The target was the transcriptional repressor smtB homolog from Bacillota: MSSELTPADDEVYYLSEFFKVFADSTRIKILFVLREGEKCVNDIAAGLEMSQSSISHQLRVLKQNRLVKFRRDGKTIYYSLADDHVVNILCQGLEHIEE

The starting binder was a nanobody, numbered sequentially along its chain: AVQLQASGGGFVQPGGSLRLSCAASGFTRFSYTMGWFRQAPGKEREFVSSILVLVNSTNYADSVKGRFTISRDNSKNTVYLQMNSLRAEDTATYYCAKRDLRSPGPRYDYWGQGTQVTVSS

Structure prediction before any mutation:
């Protein structure tokens, strides 16, 4: 991160809210599953052995916070990670805790 | 260096069961996906099953769903493939492979030697 300017209070607040989205083990699991490739709700739920409703709820939170995106193919919705930044954050956190 | 040792293959009658093992050595992290692939003579290698170890998320090819189960031993660095209701078309050399989370895309970086599974009446 550049040190040229101190972030405004609004930017610090939004950054704080962004990191709070990662503070849930189910959301972290979903993000790692989607690191492997796009998946629909049924496949995410089956792989994690969790209910479809729980996964769908958490995907809505992740989408609202732009950590995941989706596309439609017929009646099926496929989710994926929004961009490479999400991958980088997950990997850096994992490397830190594995020290 | 990472080394993968696949074992547990053999001869079995249709409807029988086998349990394959893939022991991993030479790595220091749990941040990986372990996959099983198979290849019959004259055919392309095909995906069978995988497990994302960190979050214990499993995936299966449609041809094996309900018959095969992938699992990991919590106390060992070993992944298993329980193969039930075996059919002649399951005859193949089975390979285990590993992919680190940092690897781009779905490509597996490390491959074990194969173990032969033969299903014949």
């Amino acid at each position: 991160m550049s040190s040229e300017l101190t972030p405004a209070d609004d930017e610090v607040y939004y950054l704080s809210e962004f990191f709070k989205v990662f503070a849930d083990s189910t959301r972290i699991k979903i993000l790692f599953v989607l690191r492997e490739g796009e998946k629909c709700v049924n496949d995410i739920a089956a792989g994690l052995e969790m209910s479809q409703s729980s996964i769908s709820h958490q995907l809505r939170v992740l989408k609202q916070n732009r950590l995941v995106k989706f596309r439609r193919d017929g009646k099926t919705i496929y989710y994926s990670l929004a961009d490479d930044h999400v991958v980088n954050i997950l990997c850096q956190g994992l490397e830190h805790i594995e020290e | 260096a990472v080394q993968l040792q696949a074992s547990g293959g053999g001869f079995v009658q249709p409807g029988g069961s086998l349990r394959l093992s893939c022991a991993a050595s030479g790595f220091t992290r749990f941040s990986y996906t372990m996959g099983w692939f198979r290849q019959a003579p004259g055919k392309e290698r095909e995906f069978v099953s995988s497990i994302l170890v960190l979050v214990n998320s499993t995936n299966y090819a449609d041809s094996v769903k309900g018959r095969f189960t992938i699992s990991r031993d919590n106390s060992k660095n070993t992944v298993y493939l329980q193969m039930n209701s075996l059919r002649a078309e399951d005859t193949a050399t089975y390979y285990c492979a590993k992919r680190d989370l940092r690897s781009p895309g779905p490509r597996y970086d490390y491959w074990g030697q194969g173990t032969q599974v033969t299903v014949s009446s």

Binding was never measured; all structures and outcomes here are computed predictions.

The first variant put arginine in place of binder Ser57, which lay against target Leu48, and lysine in place of binder Arg99, which formed a salt bridge with target Glu36 near the like-charged Arg35. The pair was predicted to weaken binding greatly, so the starting design remained the baseline. No reliable pose emerged to show which edit was responsible.

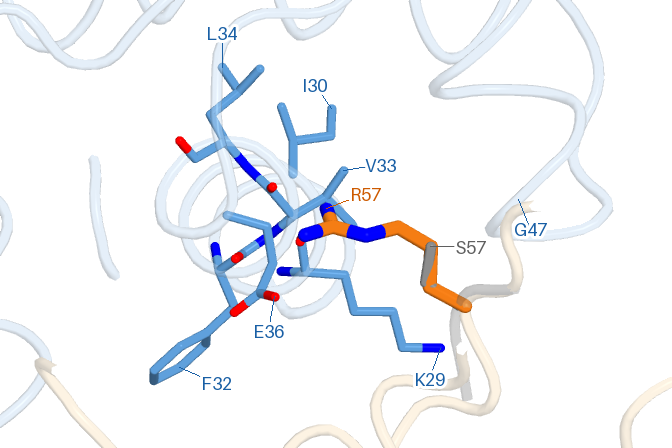
Arginine in place of Ser57 is overlaid on the baseline pose near target Val33 and Gly47, with the old side chain gray, the new one orange and target residues blue. Dashes in these pictures mark polar contacts in a single prediction; the text follows the consensus of the predictions, so the two can differ.

Tryptophan in place of Ser31 came with aspartate in place of Leu101. The serine had contacted target Leu94 and Glu98, and the leucine target Phe32 and Arg35. Predicted binding was about unchanged, and the baseline stayed. Trp31 rested on target Leu94 and Glu98, while Asp101 kept the backbone hydrogen bond to Arg35 but left Phe32. Gains and losses across the interface may have cancelled.

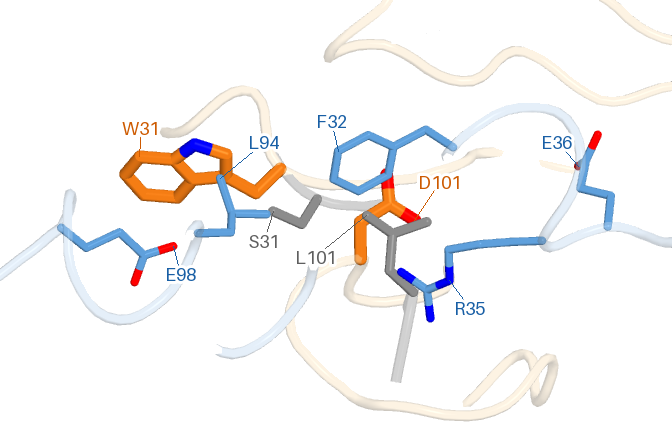
Tryptophan at 31 and aspartate at 101 appear with target Phe32, Arg35, Leu94 and Glu98.

Tyrosine in place of Leu101 changed that neighbor of target Phe32 alone. By the model, this variant was less likely to bind. Its placement was uncertain, so the contacts offered no explanation.

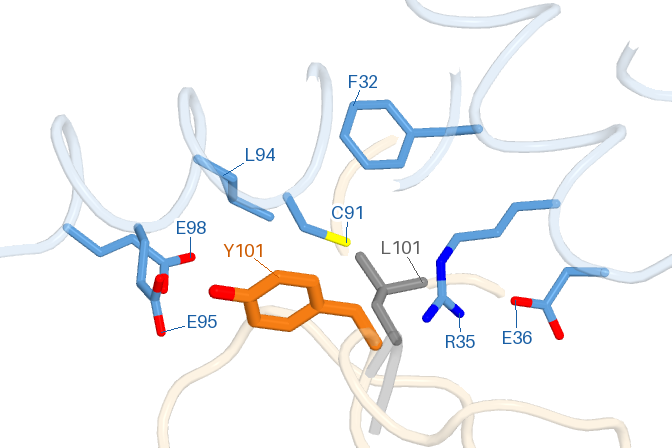
Tyrosine in place of Leu101 is shown near target Phe32, Arg35 and Leu94.

Glutamine went in place of Ser57, the CDR2 residue beside target Leu48. The edit was predicted to weaken binding and gave no dependable pose. Possibly the site had little room for a longer side chain.

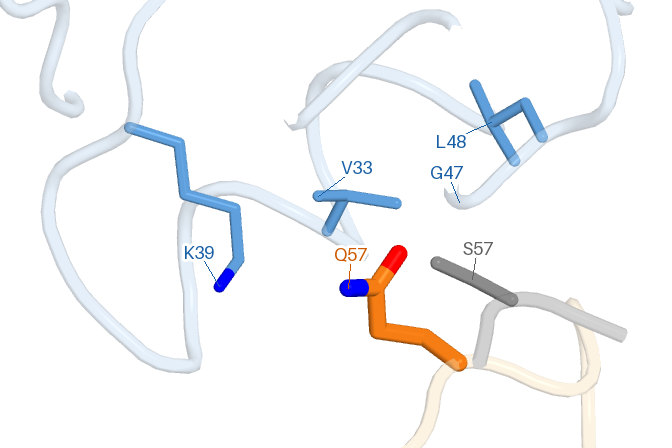
Glutamine in place of Ser57 appears with target Gly47 and Leu48.

In CDR1, asparagine was put in place of Arg29, which had a salt bridge with target Glu98. This was predicted to strengthen binding, and the variant became the baseline. Asn29 only grazed Glu98, but binder Ser57 gained a hydrogen bond to the backbone of target Gly47, and binder Asn59 one to target Lys39. The benefit may have come from better seating of CDR2.

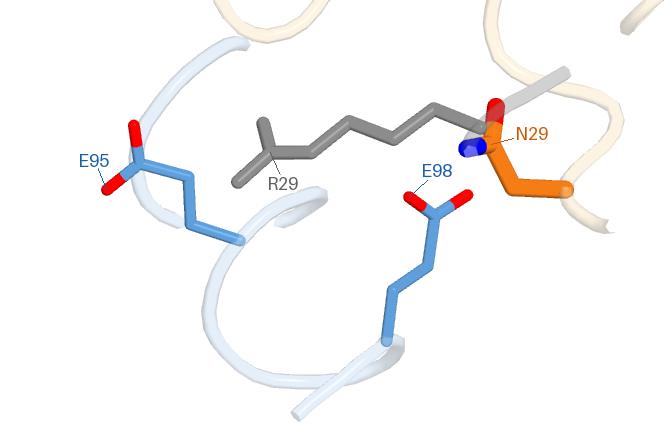
Asparagine in place of Arg29 is drawn with target Glu95 and Glu98.

Next came asparagine in place of Leu52, which had packed against target Phe32 and Val33. The model found binding about as likely as before, and the edit was not kept. Asn52 merely brushed target Phe32 and Glu36. New contacts, from binder Val55 to target Phe32 and binder Pro104 to target Arg35, perhaps offset the lost packing.

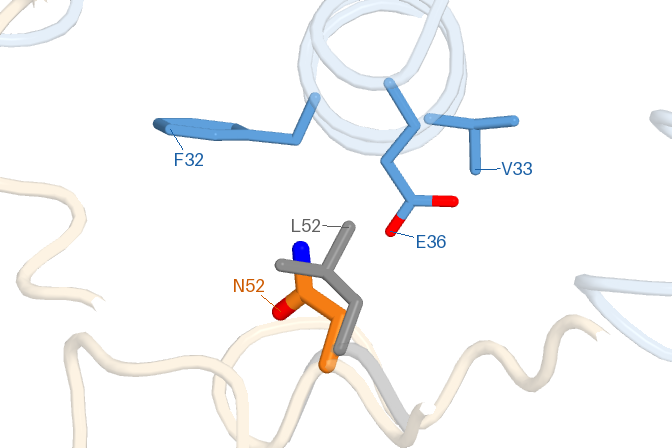
Asparagine in place of Leu52 is shown with target Phe32, Val33 and Glu36.

Asparagine in place of Leu52 was then joined by arginine in place of Asn29, which skimmed target Glu98, and glutamate in place of Arg107, which had no lasting target contact. Predicted binding again held level, leaving the baseline unchanged. Neither Arg29 nor Glu107 engaged the target steadily, so restoring the arginine did not restore its salt bridge.

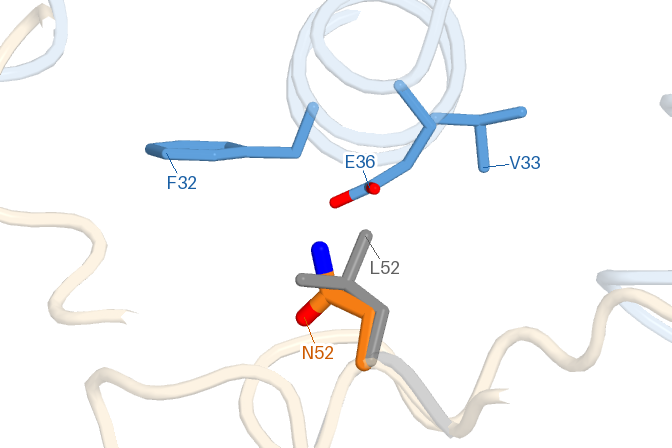
This variant's asparagine in place of Leu52 appears beside target Phe32, Val33 and Glu36.

Leucine in place of Asn29 altered the same light contact with target Glu98. The variant was far less likely to bind, by the model, and could not be placed reliably. Since asparagine and arginine were both tolerated, the position may need a polar side chain.

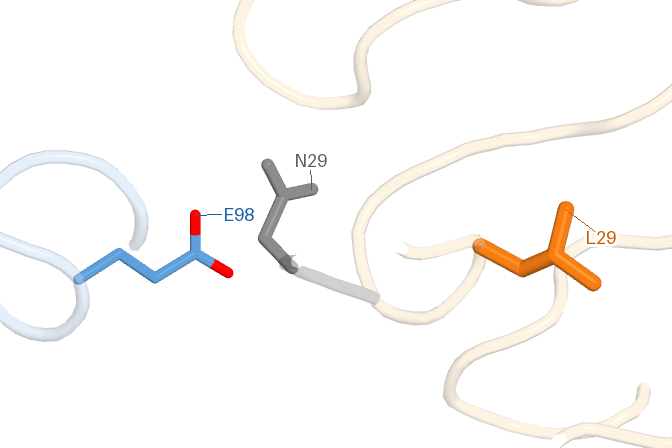
Leucine in place of Asn29 is overlaid on the baseline pose near target Glu98.

Another variant paired asparagine in place of Leu52, the neighbor of target Phe32 and Val33, with lysine in place of Arg99, the partner of target Glu36. Together they were predicted to weaken binding. Asn52 hydrogen-bonded to the Phe32 backbone, but Lys99 lacked the salt bridge and stayed near the positive target Arg35. Giving up both the leucine's packing and the charge pair may have cost too much.

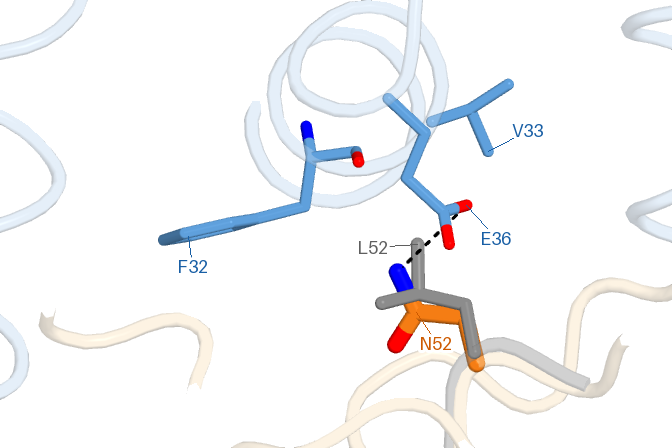
Target Phe32, Val33 and Glu36 are drawn around asparagine in place of Leu52.

Asparagine in place of Thr33 accompanied isoleucine in place of Leu101. The threonine had hydrogen-bonded to target Glu36, and the leucine's backbone to target Arg35. Binding became less likely, by the model. Asn33 kept its bond, while Ile101 touched target Phe32 but lost Arg35, and binder Arg102 came off target Leu94. A disturbed CDR3 was a plausible cause, though neither edit was isolated.

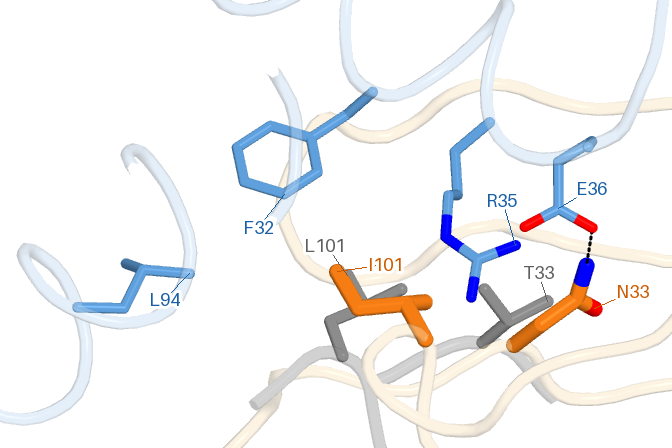
Asparagine at 33 and isoleucine at 101 appear with target Phe32, Arg35 and Glu36.

Lysine in place of Arg99, which bridged to target Glu36, was then tried alone. It made little difference to predicted binding and was not carried forward. The bridge disappeared, along with some contacts of binder Ser57 and Arg102, while binder Val55 reached target Phe32. That salt bridge therefore seemed dispensable.

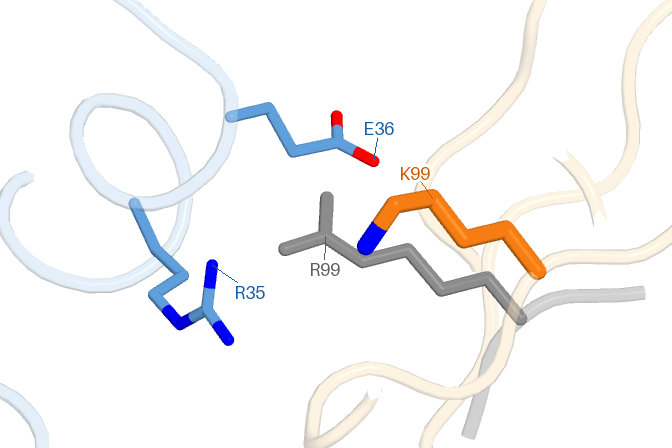
Lysine in place of Arg99 is shown with target Arg35 and Glu36.

One variant combined glycine in place of Leu52, isoleucine in place of Arg99 and threonine in place of Arg102. On the target, the leucine had touched Phe32 and Val33, and the arginines had paired with Glu36 and Glu98, respectively. The edits were predicted to weaken binding sharply, and no trustworthy pose remained. Removing packing and charge pairs together probably left too little support.

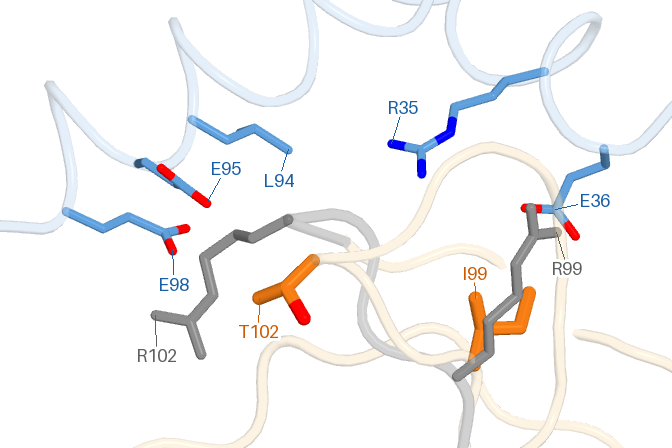
Isoleucine at 99 and threonine at 102 are overlaid on the baseline pose near target Glu36 and Glu98.

Valine in place of Thr33 was combined with asparagine in place of Leu52 and lysine in place of Arg99. The threonine and arginine had both held target Glu36, and the leucine had covered target Phe32 and Val33. By the model, this variant was more likely to bind, and it became the baseline. Binder Val33 packed against Glu36, while binder Asn52 hydrogen-bonded to both Glu36 and the Phe32 backbone. Framework Lys65 gained a salt bridge with target Asp43. The same variant without valine had fared worse, so valine made the difference in this setting, perhaps by freeing Glu36 to bond with Asn52.

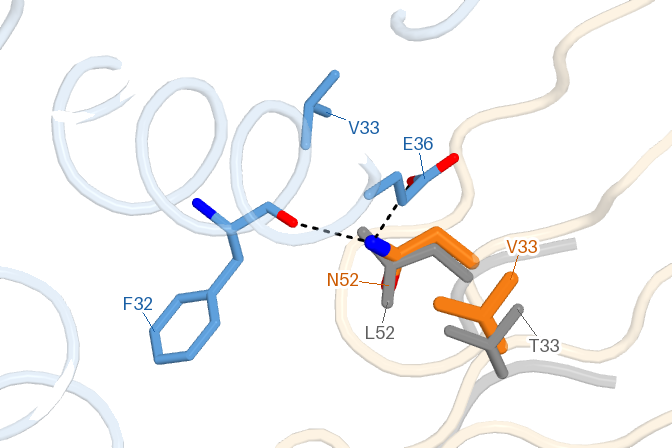
Valine at 33 and asparagine at 52 are drawn with the target's Phe32, Val33 and Glu36.

In CDR3, histidine went in place of Ser103, whose backbone bonded to target Arg35, and glutamate in place of Pro104, which rested on target Cys91. The model made binding much less likely and found no clear pose. Added bulk or the loss of proline's rigidity may have reshaped the loop.

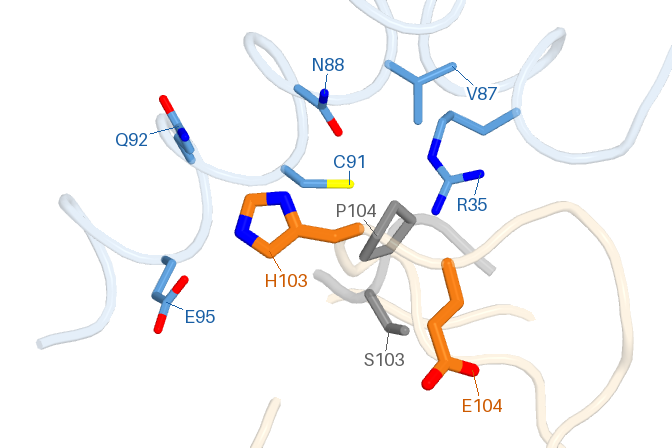
Histidine at 103 and glutamate at 104 are overlaid on the baseline pose near target Arg35 and Cys91.

Alanine in place of Ser57, which sat against target Gly47 and Leu48, came with serine in place of Gly105, which had no stable target contact. The pair was predicted to strengthen binding and entered the baseline. Ala57 kept the packing. The backbones of binder Ser105 and Leu101 now bonded to target Arg35, and binder Lys99 traded its unfavorable approach to that residue's charge for a hydrogen bond to its backbone. A better fit around Arg35 was a likely reason, although neither edit could be credited alone.

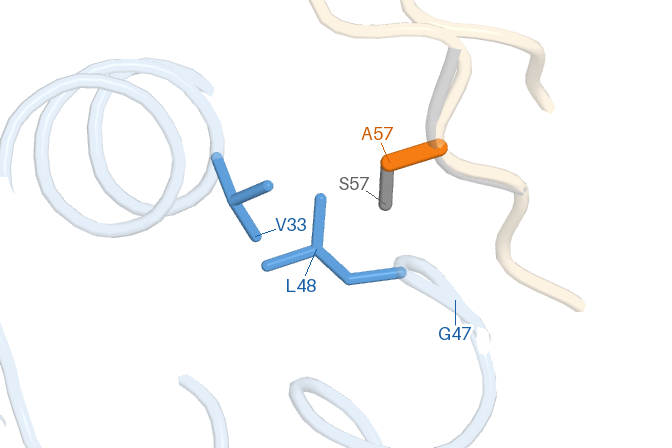
Alanine in place of Ser57 appears with target Val33, Gly47 and Leu48.

Arginine was put in place of Ala57, against target Gly47 and Leu48. A large weakening of binding was predicted, with no settled pose. As with glutamine, the result suggested that only small residues fit here.

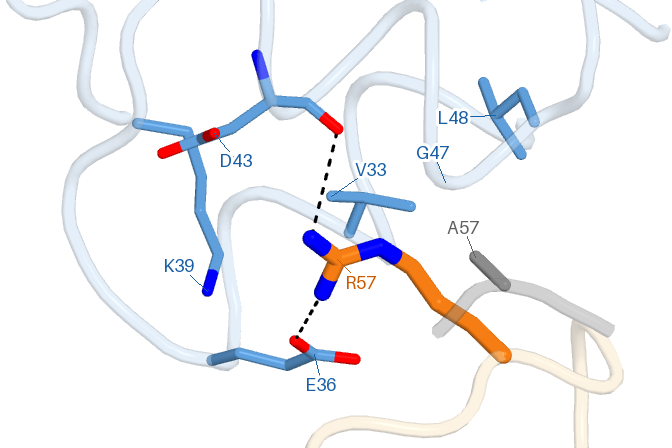
Arginine in place of Ala57 is shown near target Asp43, Gly47 and Leu48.

A further variant carried histidine in place of Ser50, aspartate in place of Val55 and valine in place of Arg102. On the target, the serine had bonded to Glu36, the valine had touched Lys29 and Leu48, and the arginine had held Leu94 and Glu98. It was far less likely to bind, by the model. Each edit could have broken a useful contact, but no reliable pose emerged and their effects could not be separated.

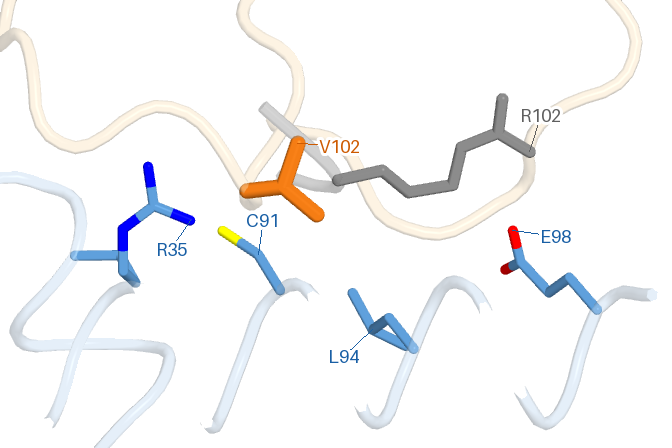
Valine in place of Arg102 is overlaid on the baseline pose near target Leu94 and Glu98.

The best design carried Asn29, Val33, Asn52, Ala57, Lys99 and Ser105, and by the model it was far more likely to bind than the start: AVQLQASGGGFVQPGGSLRLSCAASGFTNFSYVMGWFRQAPGKEREFVSSINVLVNATNYADSVKGRFTISRDNSKNTVYLQMNSLRAEDTATYYCAKKDLRSPSPRYDYWGQGTQVTVSS

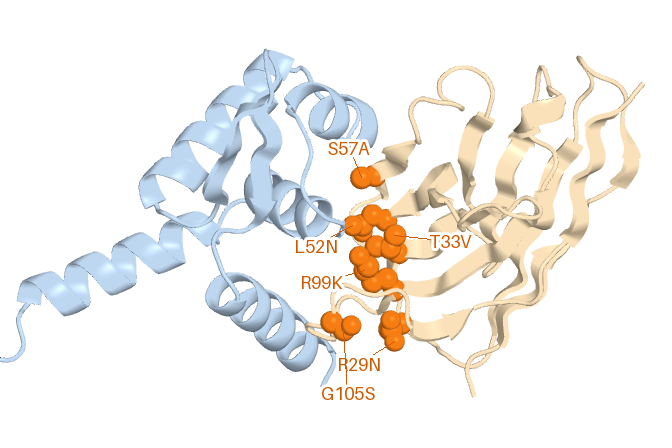
The final complex shows the target in pale blue and the binder in pale orange, with changed side chains as orange spheres.

The predictions favored a binder that surrounded target Arg35 and Glu36 with hydrogen bonds. Binder Ser50 and Asn52 supplied short polar side chains for Glu36, with a nonpolar valine at 33 alongside. Arg35 was held by binder Lys99 and the backbone at 101, 103 and 105. Hydrophobic binder residues flanked this center: Leu54 on target Phe32 and Leu94, Val55 on target Lys29 and Leu48, and Pro104 on target Cys91. Binder Ser31 and Arg102 engaged target Leu94 and Glu98, and binder Lys65 paired with target Asp43. A small residue was preferred at binder position 57, beside the backbone bond from Thr58 to target Gly47, as was asparagine at binder position 29.

The predictions disfavored long side chains at binder position 57, leucine at 29, tyrosine at 101, and the combined edits that removed Arg102 or replaced Ser103 and Pro104.